Target, the Cro-like repressor: MTIAPQTVPENLKHTLADLRVRKGWKQVDAAKEIGVTTRTLQSWEKNPDKIAAKYLTKISKVYNIPLEYISFAKTI

Starting nanobody, numbered sequentially along the chain: QVQLQESGGGLVQAGGSLRLSCAASGYTFSPNEMGWYRQAPGKEREFVAAISEYGNTDYADSVKGRFTISRDNAKNTVYLQMNSLKPEDTAVYYCAALVIRGGRLLLYWGQGTQVTVSS

Predicted structure:
């Protein structure tokens, strides 16, 4: 059973953009895999607080990483 | 810190109904979205249903028409009415709360409640 993400230090987490780049994907490719428009993914990478609950496990699955290791903090 | 406690799970025969509850406790906030996920043995956790603070709902295709999510903001509680249950619905059901704080999306999980649907 996975422990809640609040215990993982932020510096150990990966942003959505980092995960996409590690896969060698453009935003259009990642959006297709997640099942959203490219514009939606662009918005999420800039402002992750816009991500709806229905997509959280899909994102974890697509990038093959537990949710607690994904950073949902707004980037500068 | 925020704690989520699920209840209402159990053993039920196919075609039956169950109502799950998830109460939030701890330091006060109003989650932007609350929802349910489930995980069956040998499978990855999957989305079931969610409700926003404004009452907007969303459902996985596999449960539409059978499950209804509702929310009581005064009690910080979300409910999942599960009708026409099938053996395929057997899983541990996890409550989740999505909170936006300081430009971050924070995700809180409950410990889960077992739902077992027998034929």
């Amino acid at each position: 059973m996975t422990i809640a993400p609040q215990t993982v230090p932020e510096n150990l987490k990966h942003t959505l953009a980092d995960l996409r780049v590690r896969k060698g994907w453009k935003q259009v490719d990642a959006a297709k895999e997640i099942g959203v428009t490219t514009r939606t993914l662009q918005s999420w990478e800039k402002n992750p607080d816009k991500i709806a609950a229905k997509y959280l496990t899909k994102i974890s699955k697509v990038y093959n990483i537990p949710l607690e290791y994904i950073s949902f903090a707004k980037t500068i | 810190q925020v704690q989520l406690q699920e209840s209402g799970g159990g053993l039920v025969q196919a075609g039956g109904s169950l109502r799950l509850s998830c109460a939030a406790s701890g330091y006060t906030f109003s989650p932007n979205e609350m929802g349910w996920y489930r995980q069956a043995p040998g499978k990855e956790r999957e989305f079931v249903a969610a409700i926003s603070e404004y009452g907007n709902t969303d459902y996985a295709d596999s449960v539409k028409g059978r499950f209804t999510i509702s929310r009581d903001n005064a009690k910080n509680t979300v409910y999942l009415q599960m009708n026409s249950l099938k053996p395929e619905d057997t899983a541990v059901y996890y409550c989740a709360a999505l909170v936006i704080r300081g430009g971050r999306l924070l995700l809180y999980w409950g410990q889960g409640t077992q739902v077992t649907v027998s034929s």

All structures and binding changes described here are predictions of a computational model, not experimental observations.

## Mutant 1: positions 50, 104 and 108

The predicted affinity of the p.Ala50Trp + p.Arg104Lys + p.Tyr108Arg mutant falls sharply. In the starting nanobody, Arg104 in CDR3 forms a salt bridge with target Glu10 and rests against target Ala73. Ala50 in CDR2 and Tyr108 in CDR3 only graze target Ala53 and Gln6, respectively. The mutant cannot be placed reliably on the target, and no single substitution can be blamed. The starting design remains the parent sequence, on which the next mutant is built.

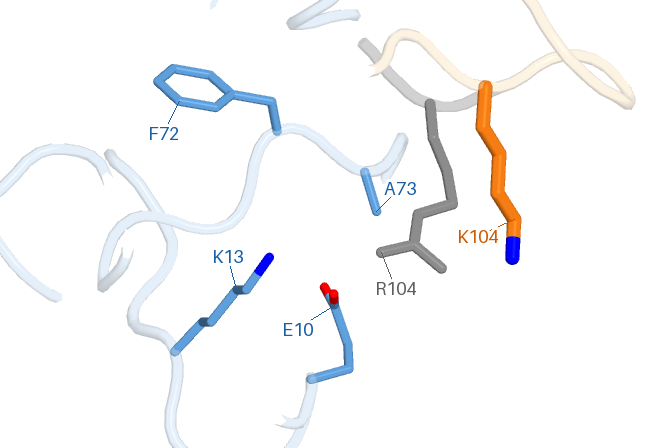
p.Arg104Lys overlaid on the parent's pose, with the old side chain in gray, the new one in orange, and target Glu10, Lys13, Phe72 and Ala73 in blue. Here and below, any dashes link polar atoms that lie close in one sampled model; the discussion ignores those that don't recur across predictions.

## Mutant 2: positions 33 and 104

The binder bearing p.Glu33Ser + p.Arg104Ser is predicted to underperform the parent sequence by a wide margin. Glu33 in CDR1 lies against target Ala53 and hydrogen-bonds to its backbone, while binder Arg104 pairs with target Glu10. Shortening both side chains may remove too much support at once, but there is no dependable model of the complex to check this against. Both substitutions are dropped.

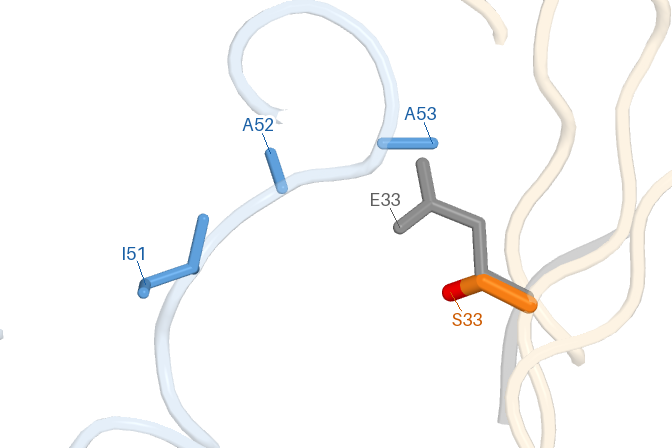
p.Glu33Ser overlaid on the parent's pose, with target Ile51, Ala52 and Ala53.

## Mutant 3: position 32

With p.Asn32Arg, affinity for the target is expected to increase. Asn32 in CDR1 has no lasting contact, whereas arginine hydrogen-bonds to the backbone of target Asp49 and Ile51, where a helix gives way to a loop. Its length and its hydrogen-bond donors probably let it reach carbonyl oxygens that asparagine cannot. Although framework Glu44 loses contact with target Lys61, this mutant becomes the parent sequence.

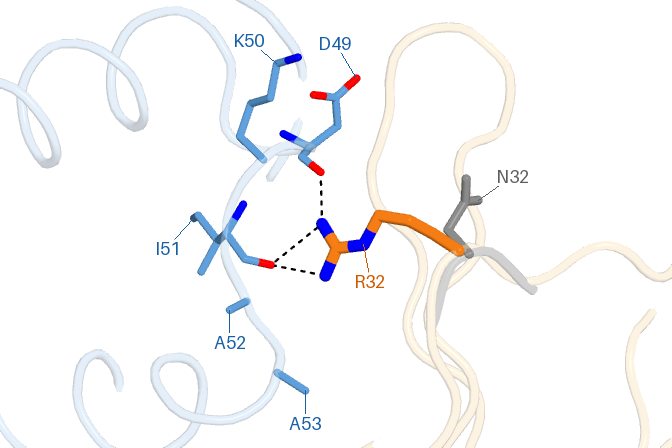
p.Asn32Arg beside the target stretch from Asp49 to Ala53.

## Mutant 4: positions 50 and 104

Computed affinity after p.Ala50Ile + p.Arg104Tyr stands below that of the parent sequence. Binder Ile50 now presses on target Ala53, but binder Glu33 and Tyr37 stop packing there, and Glu33 also loses its hydrogen bond. The larger side chain may be crowding out its neighbours. Binder Tyr104 still meets target Ala73 but, being uncharged, gives up the salt bridge to target Glu10. Neither substitution is kept.

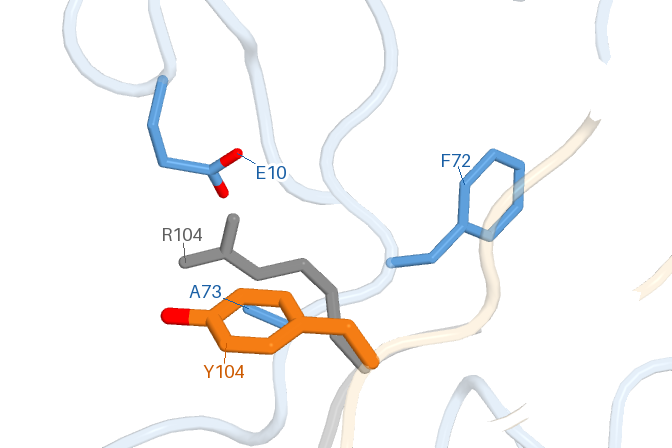
p.Arg104Tyr with target Glu10, Phe72 and Ala73.

## Mutant 5: position 98

It would seem that p.Leu98Arg leaves predicted affinity far lower. Leu98 in CDR3 sits against the nonpolar side chains of target Ala53 and Leu56. Arginine instead bonds to the backbone of target Pro48 and Ile51, and the binder shifts. Binder Arg32 and Glu33 lose their hydrogen bonds to the target backbone. A new salt bridge from Arg32 to target Asp49 and contact between framework Trp109 and target Leu67 apparently cannot compensate, so leucine stays.

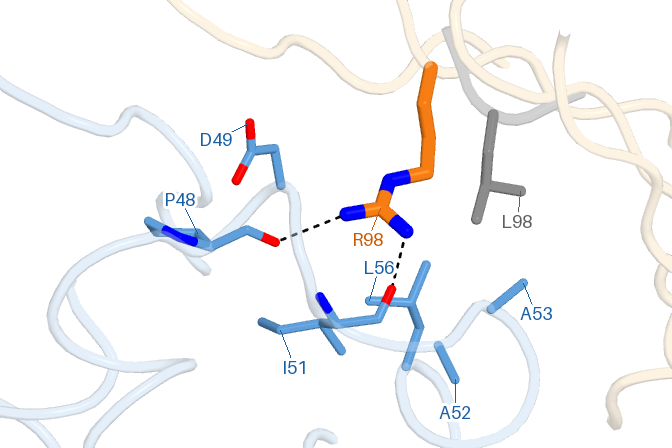
p.Leu98Arg with target Pro48, Asp49, Ile51, Ala52, Ala53 and Leu56.

## Mutant 6: positions 33 and 107

Next comes p.Glu33Asp + p.Leu107Ile, which is modelled to bind more strongly than the parent sequence. Ile107 in CDR3 keeps leucine's contact with target Leu56 and adds target Phe72, while binder Leu105 also reaches Leu56. The binder's shorter Asp33 loses the hydrogen bond to target Ala53 and hardly meets that residue, and binder Tyr37 no longer packs there.

Around target Lys54, binder Tyr59 gains a backbone hydrogen bond, Asp58 loses its packing, and Lys64 brings a like charge close. Better hydrophobic packing may outweigh the losses, though neither substitution is tested alone. Both are carried forward.

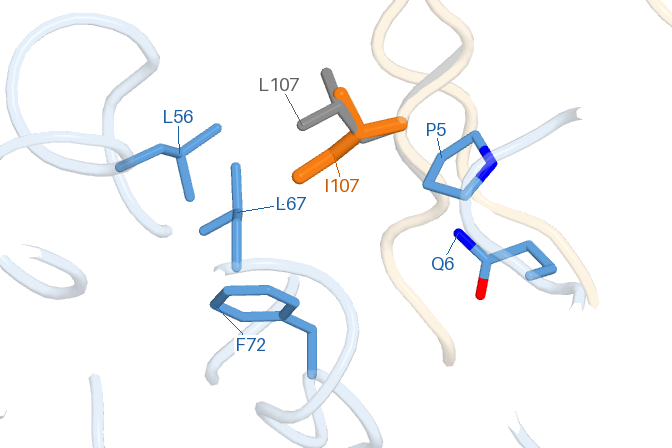
p.Leu107Ile with target Pro5, Gln6, Leu56, Leu67 and Phe72.

## Mutant 7: position 50

The p.Ala50Leu mutant's predicted affinity decreases steeply. Binder Ala50 only brushes target Ala53, which might suggest a gap to fill, yet leucine yields no credible bound arrangement. Together with the earlier mutants carrying tryptophan or isoleucine here, this suggests there is little spare room. Alanine is retained.

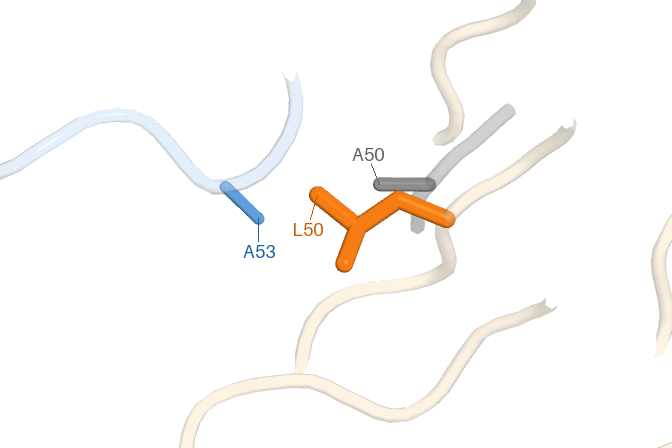
p.Ala50Leu with target Ala53.

## Mutant 8: positions 103, 105 and 107

The binder bearing p.Gly103Gln + p.Leu105Ile + p.Ile107Tyr greatly underperforms the parent sequence in the prediction. In the parent, the backbones of Gly103 and Leu105 pair with those of target Lys74 and Phe72, and the side chains of Leu105 and Ile107 cover target Leu56 and Phe72. Changing flexibility, branching and bulk together may spoil this fit of CDR3, although the mutant's placement is too uncertain to tell. All three are discarded.

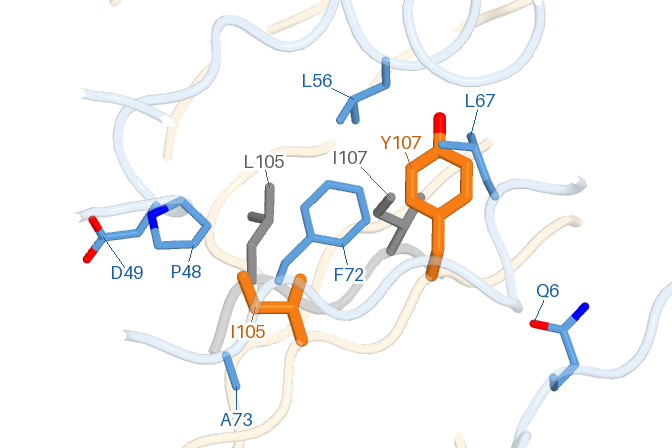
p.Leu105Ile + p.Ile107Tyr among target residues including Asp49, Leu56, Leu67 and Phe72.

## Mutant 9: position 52

With p.Ser52Asn, affinity is expected to stay about where it is. Neither serine nor asparagine at this CDR2 position engages the target consistently, so exchanging one small polar group for another probably matters little. The parent sequence keeps Ser52.

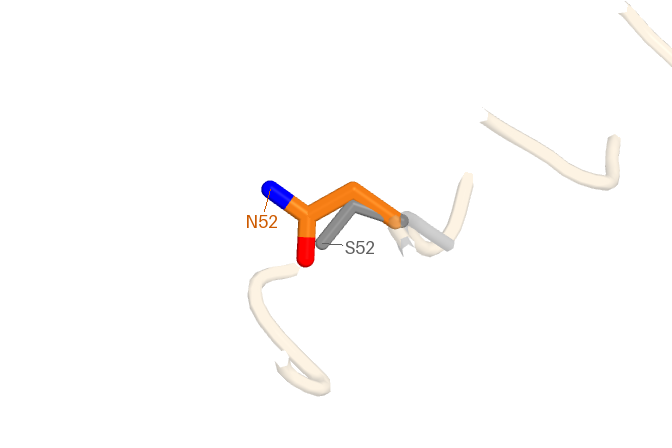
p.Ser52Asn, with no target residue near enough to draw.

## Mutant 10: position 98

Modelled affinity after p.Leu98Phe stands far below that of the parent sequence. Phenylalanine touches target Ala53 and Leu56 just as leucine does, but binder Leu105 loses its own contact with Leu56. The rigid ring may fit this shared patch poorly, though so small a change in contacts does not fully explain the drop. Leu98 is kept.

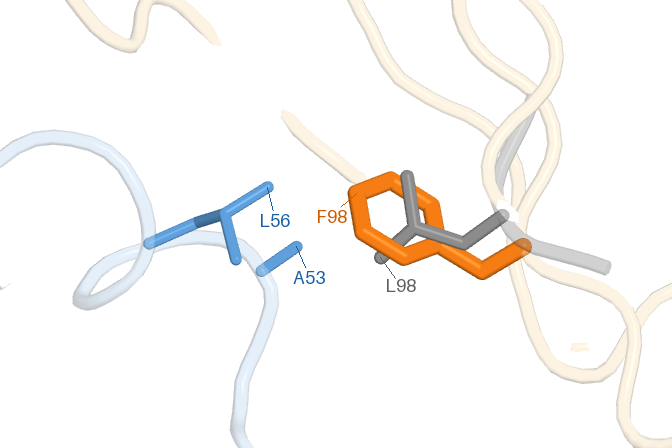
p.Leu98Phe with target Ala53 and Leu56.

## Mutant 11: position 102

It appears that p.Gly102Arg leaves computed affinity roughly where it was. Gly102 in CDR3 makes no persistent contact with the target, and arginine finds no partner either, which probably explains why its bulk and charge are tolerated. The substitution is not adopted.

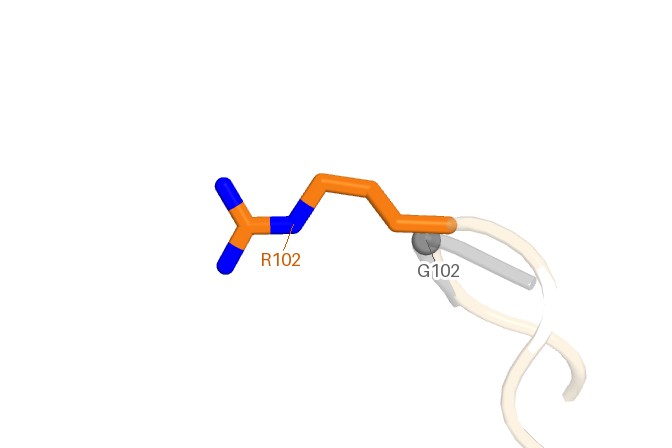
p.Gly102Arg, with no target residue within drawing range.

## Mutant 12: positions 30, 31 and 104

The next mutant, p.Ser30Arg + p.Pro31Ile + p.Arg104Ser, is predicted to bind more strongly than the parent sequence. CDR1 positions 30 and 31 have no stable target contact before or after. Binder Ser104 gives up the salt bridge to target Glu10, stays against target Ala73 and gains a hydrogen bond to the backbone of target Lys74.

Nearby, binder Gly103 switches its backbone hydrogen bond from target Lys74 to Asp49, and binder Leu105 stops packing against target Asp49 and Phe72. The loop may settle more favorably, but serine cannot take sole credit, particularly as it also appears in the unsuccessful mutant 2. All three substitutions enter the parent sequence.

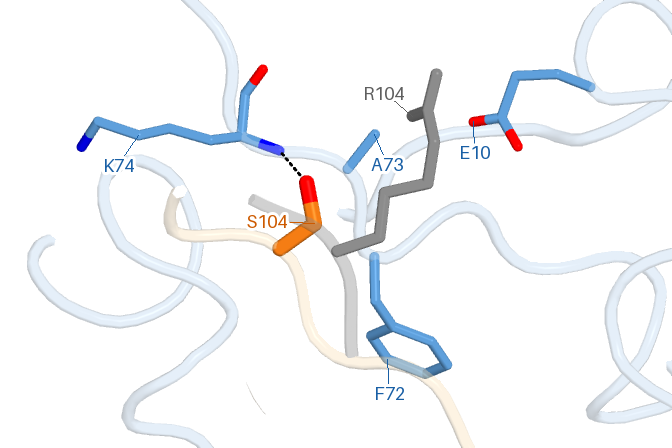
p.Arg104Ser with target Glu10, Phe72, Ala73 and Lys74.

## Mutant 13: positions 32, 53 and 104

The predicted affinity of the p.Arg32Lys + p.Glu53Arg + p.Ser104Pro mutant decreases greatly. Binder Lys32 holds the backbone of target Ile51 but not Asp49, plausibly because one amino group cannot span both as arginine's tip does. Binder Pro104, lacking a hydroxyl, loses the bond to target Lys74, and neighbouring Gly103 releases target Asp49. Position 53 in CDR2 has no regular target partner in either form. The parent sequence is unchanged.

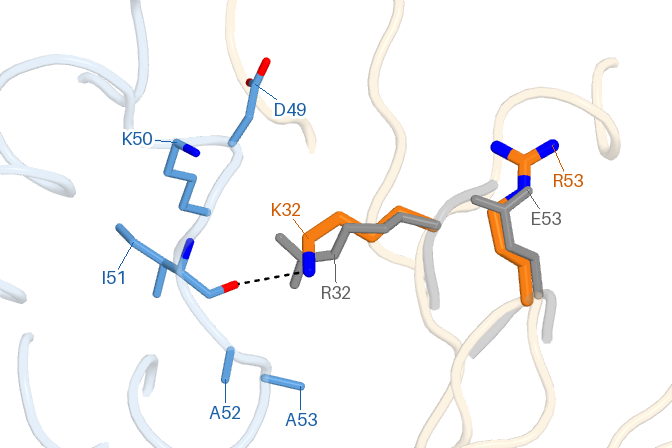
p.Arg32Lys + p.Glu53Arg with the target stretch from Asp49 to Ala53.

## Mutant 14: positions 59, 103 and 104

The binder bearing p.Tyr59Phe + p.Gly103Asp + p.Ser104Trp is computed to fall far short of the parent sequence. Phe59 in CDR2 keeps the bond to target Lys54, which uses the binder's backbone and needs no hydroxyl. In CDR3, Asp103 moves its backbone bond from target Asp49 to Lys74, while Trp104 lies against target Glu10 and Ala73 but lacks serine's hydrogen bond. Framework Phe47 also loses a backbone bond that the parent makes to target Thr57. The bulkier loop may sit less well, and the set is rejected.

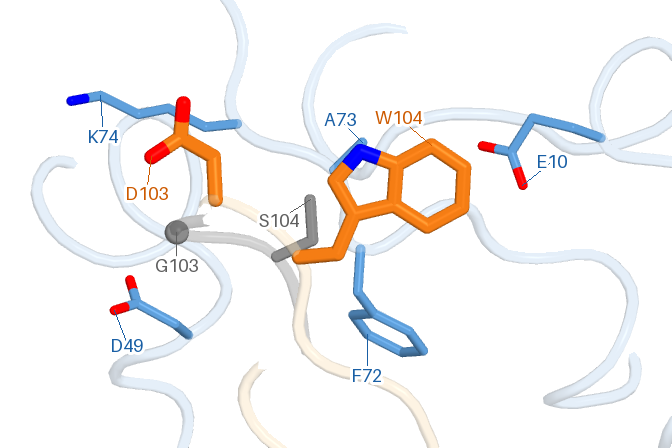
p.Gly103Asp + p.Ser104Trp with target Glu10, Asp49, Phe72, Ala73 and Lys74.

## Mutant 15: position 105

With p.Leu105Tyr, affinity is expected to drop heavily. Tyrosine contacts target Pro48, Asp49, Leu56 and Phe72 and hydrogen-bonds to the backbone of target Ile51. However, leucine's backbone pairing with target Phe72 disappears, as do the bonds from binder Gly103 to target Asp49 and from binder Phe47 to target Thr57. The ring seems to gain its contacts at the cost of backbone alignment, so Leu105 stays.

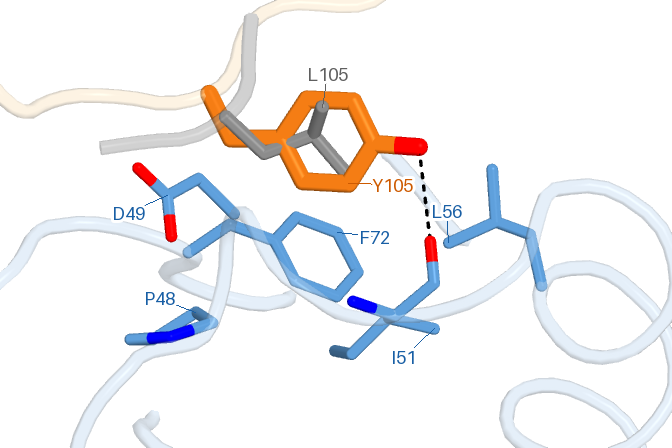
p.Leu105Tyr with target Pro48, Asp49, Ile51, Leu56 and Phe72.

## Mutant 16: positions 30 and 104

Predicted affinity after p.Arg30Ser + p.Ser104Arg stands below that of the parent sequence. Both restore starting residues, but binder Arg104 meets target Ala73 without recovering its salt bridge, and serine's bond to target Lys74 is gone. Binder Gly103 and Phe47 lose their backbone bonds, and Ile107 leaves target Phe72. Since binder position 30 remains out of contact, position 104 is the likelier cause, though the two are not separated. Neither reversion is kept.

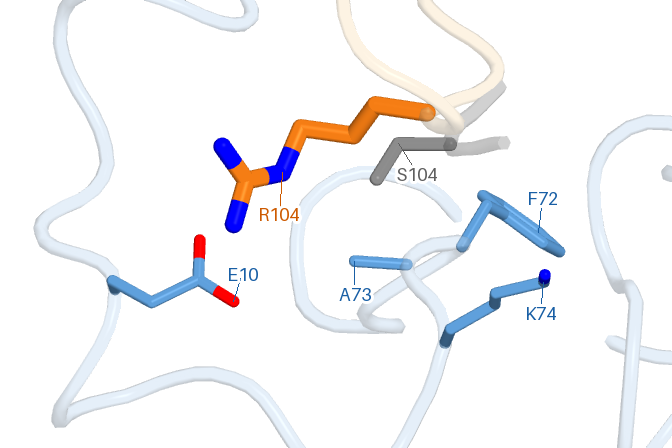
p.Ser104Arg with target Glu10, Phe72, Ala73 and Lys74.

## Mutant 17: positions 32, 59 and 103

It would seem that p.Arg32Tyr + p.Tyr59Asp + p.Gly103Tyr leaves modelled affinity much lower. All three parent residues make hydrogen bonds: Arg32 to target Asp49 and Ile51, Tyr59 to target Lys54, and Gly103 to target Asp49. Two new rings could disrupt the network around Asp49, but no trustworthy complex emerges to show it. The parent sequence stands.

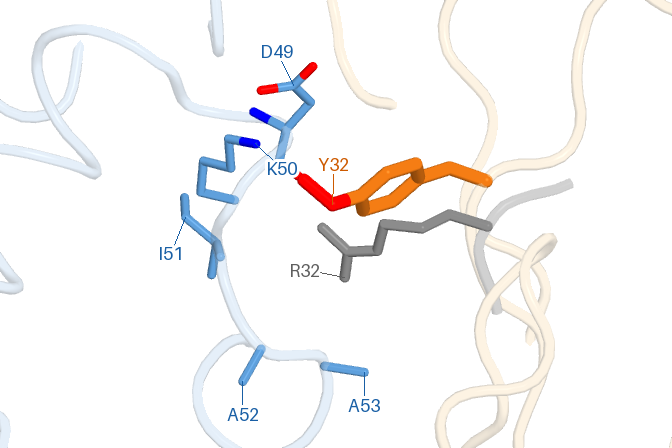
p.Arg32Tyr with the target stretch from Asp49 to Ala53.

## Mutant 18: positions 58, 105 and 108

Next is p.Asp58Lys + p.Leu105Trp + p.Tyr108Val, predicted to bind far more weakly than the parent sequence. Asp58 in CDR2 forms a salt bridge with target Lys54, which lysine would be likely to repel. Tryptophan adds bulk where binder Leu105 pairs with the backbone of target Phe72, while binder Tyr108 has no firm contact to lose. With the binding mode unresolved, these causes remain inferences. The mutant is set aside.

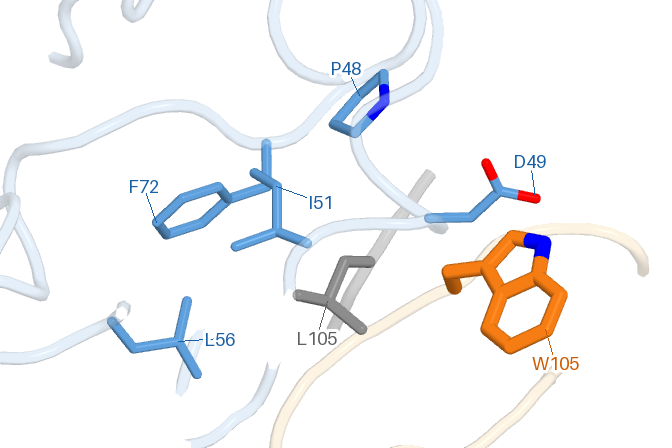
p.Leu105Trp overlaid on the parent's pose, with target Pro48, Asp49, Ile51, Leu56 and Phe72.

## Mutant 19: position 102

Made on the current parent sequence, the p.Gly102Arg mutant roughly maintains its predicted affinity. Glycine and arginine alike only skim target Lys74. Framework Lys64 is no longer close to the like charge of target Lys54, but this brings no evident benefit, and Gly102 remains.

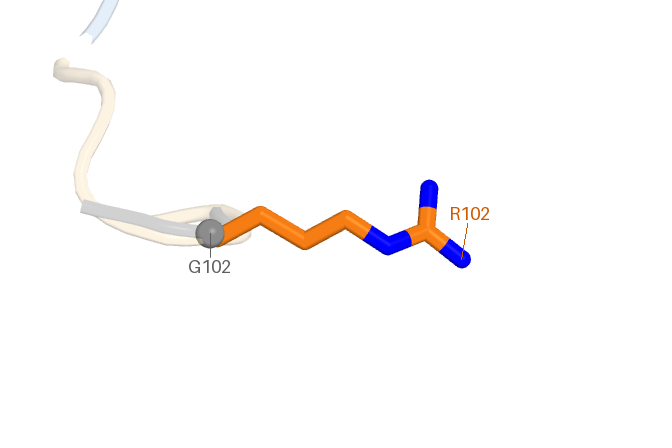
p.Gly102Arg, with no target residue close enough to be shown.

## What the target wants from a binder

The best design overall is mutant 12, predicted to bind far better than the starting nanobody through a confidently modelled interface. It carries p.Ser30Arg + p.Pro31Ile + p.Asn32Arg + p.Glu33Asp + p.Arg104Ser + p.Leu107Ile.

Final sequence: QVQLQESGGGLVQAGGSLRLSCAASGYTFRIRDMGWYRQAPGKEREFVAAISEYGNTDYADSVKGRFTISRDNAKNTVYLQMNSLKPEDTAVYYCAALVIRGGSLLIYWGQGTQVTVSS

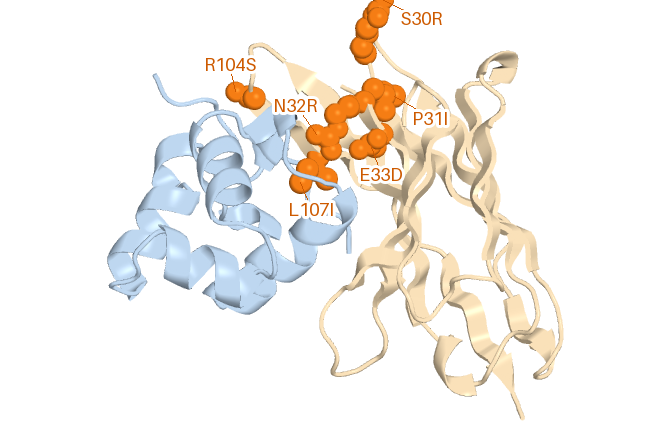
The final complex, with the target in pale blue, the binder in pale orange, and side chains that differ from the start as orange spheres.

The predictions favor hydrogen bonds to the target's exposed backbone. Arginine at binder position 32, reaching target Asp49 and Ile51, is the only improvement isolated by a single substitution. In CDR3, the favored run is a flexible Gly103, a small polar Ser104 and a medium-sized Leu105, bonded to target Asp49, Lys74 and Phe72, respectively. The evidence at positions 103 and 104 comes only from combined substitutions.

On the target's nonpolar surface of Ala53, Leu56, Leu67 and Phe72, the predictions favor aliphatic side chains of moderate size, namely binder Leu98 and Ile107. The framework aromatics Tyr37, Phe47 and Trp109, which are never varied, add further packing, and the binder's acidic Asp58 complements target Lys54.

The predictions argue against enlarging binder Ala50, placing arginine or a ring at position 98, or putting a ring at 105, and less directly against reversing the charge at 58. The substitutions tried at binder positions 52 and 102 make little difference. Added side-chain contact is generally not favored when it costs the hydrogen bonds that hold the binder's loops along the target backbone.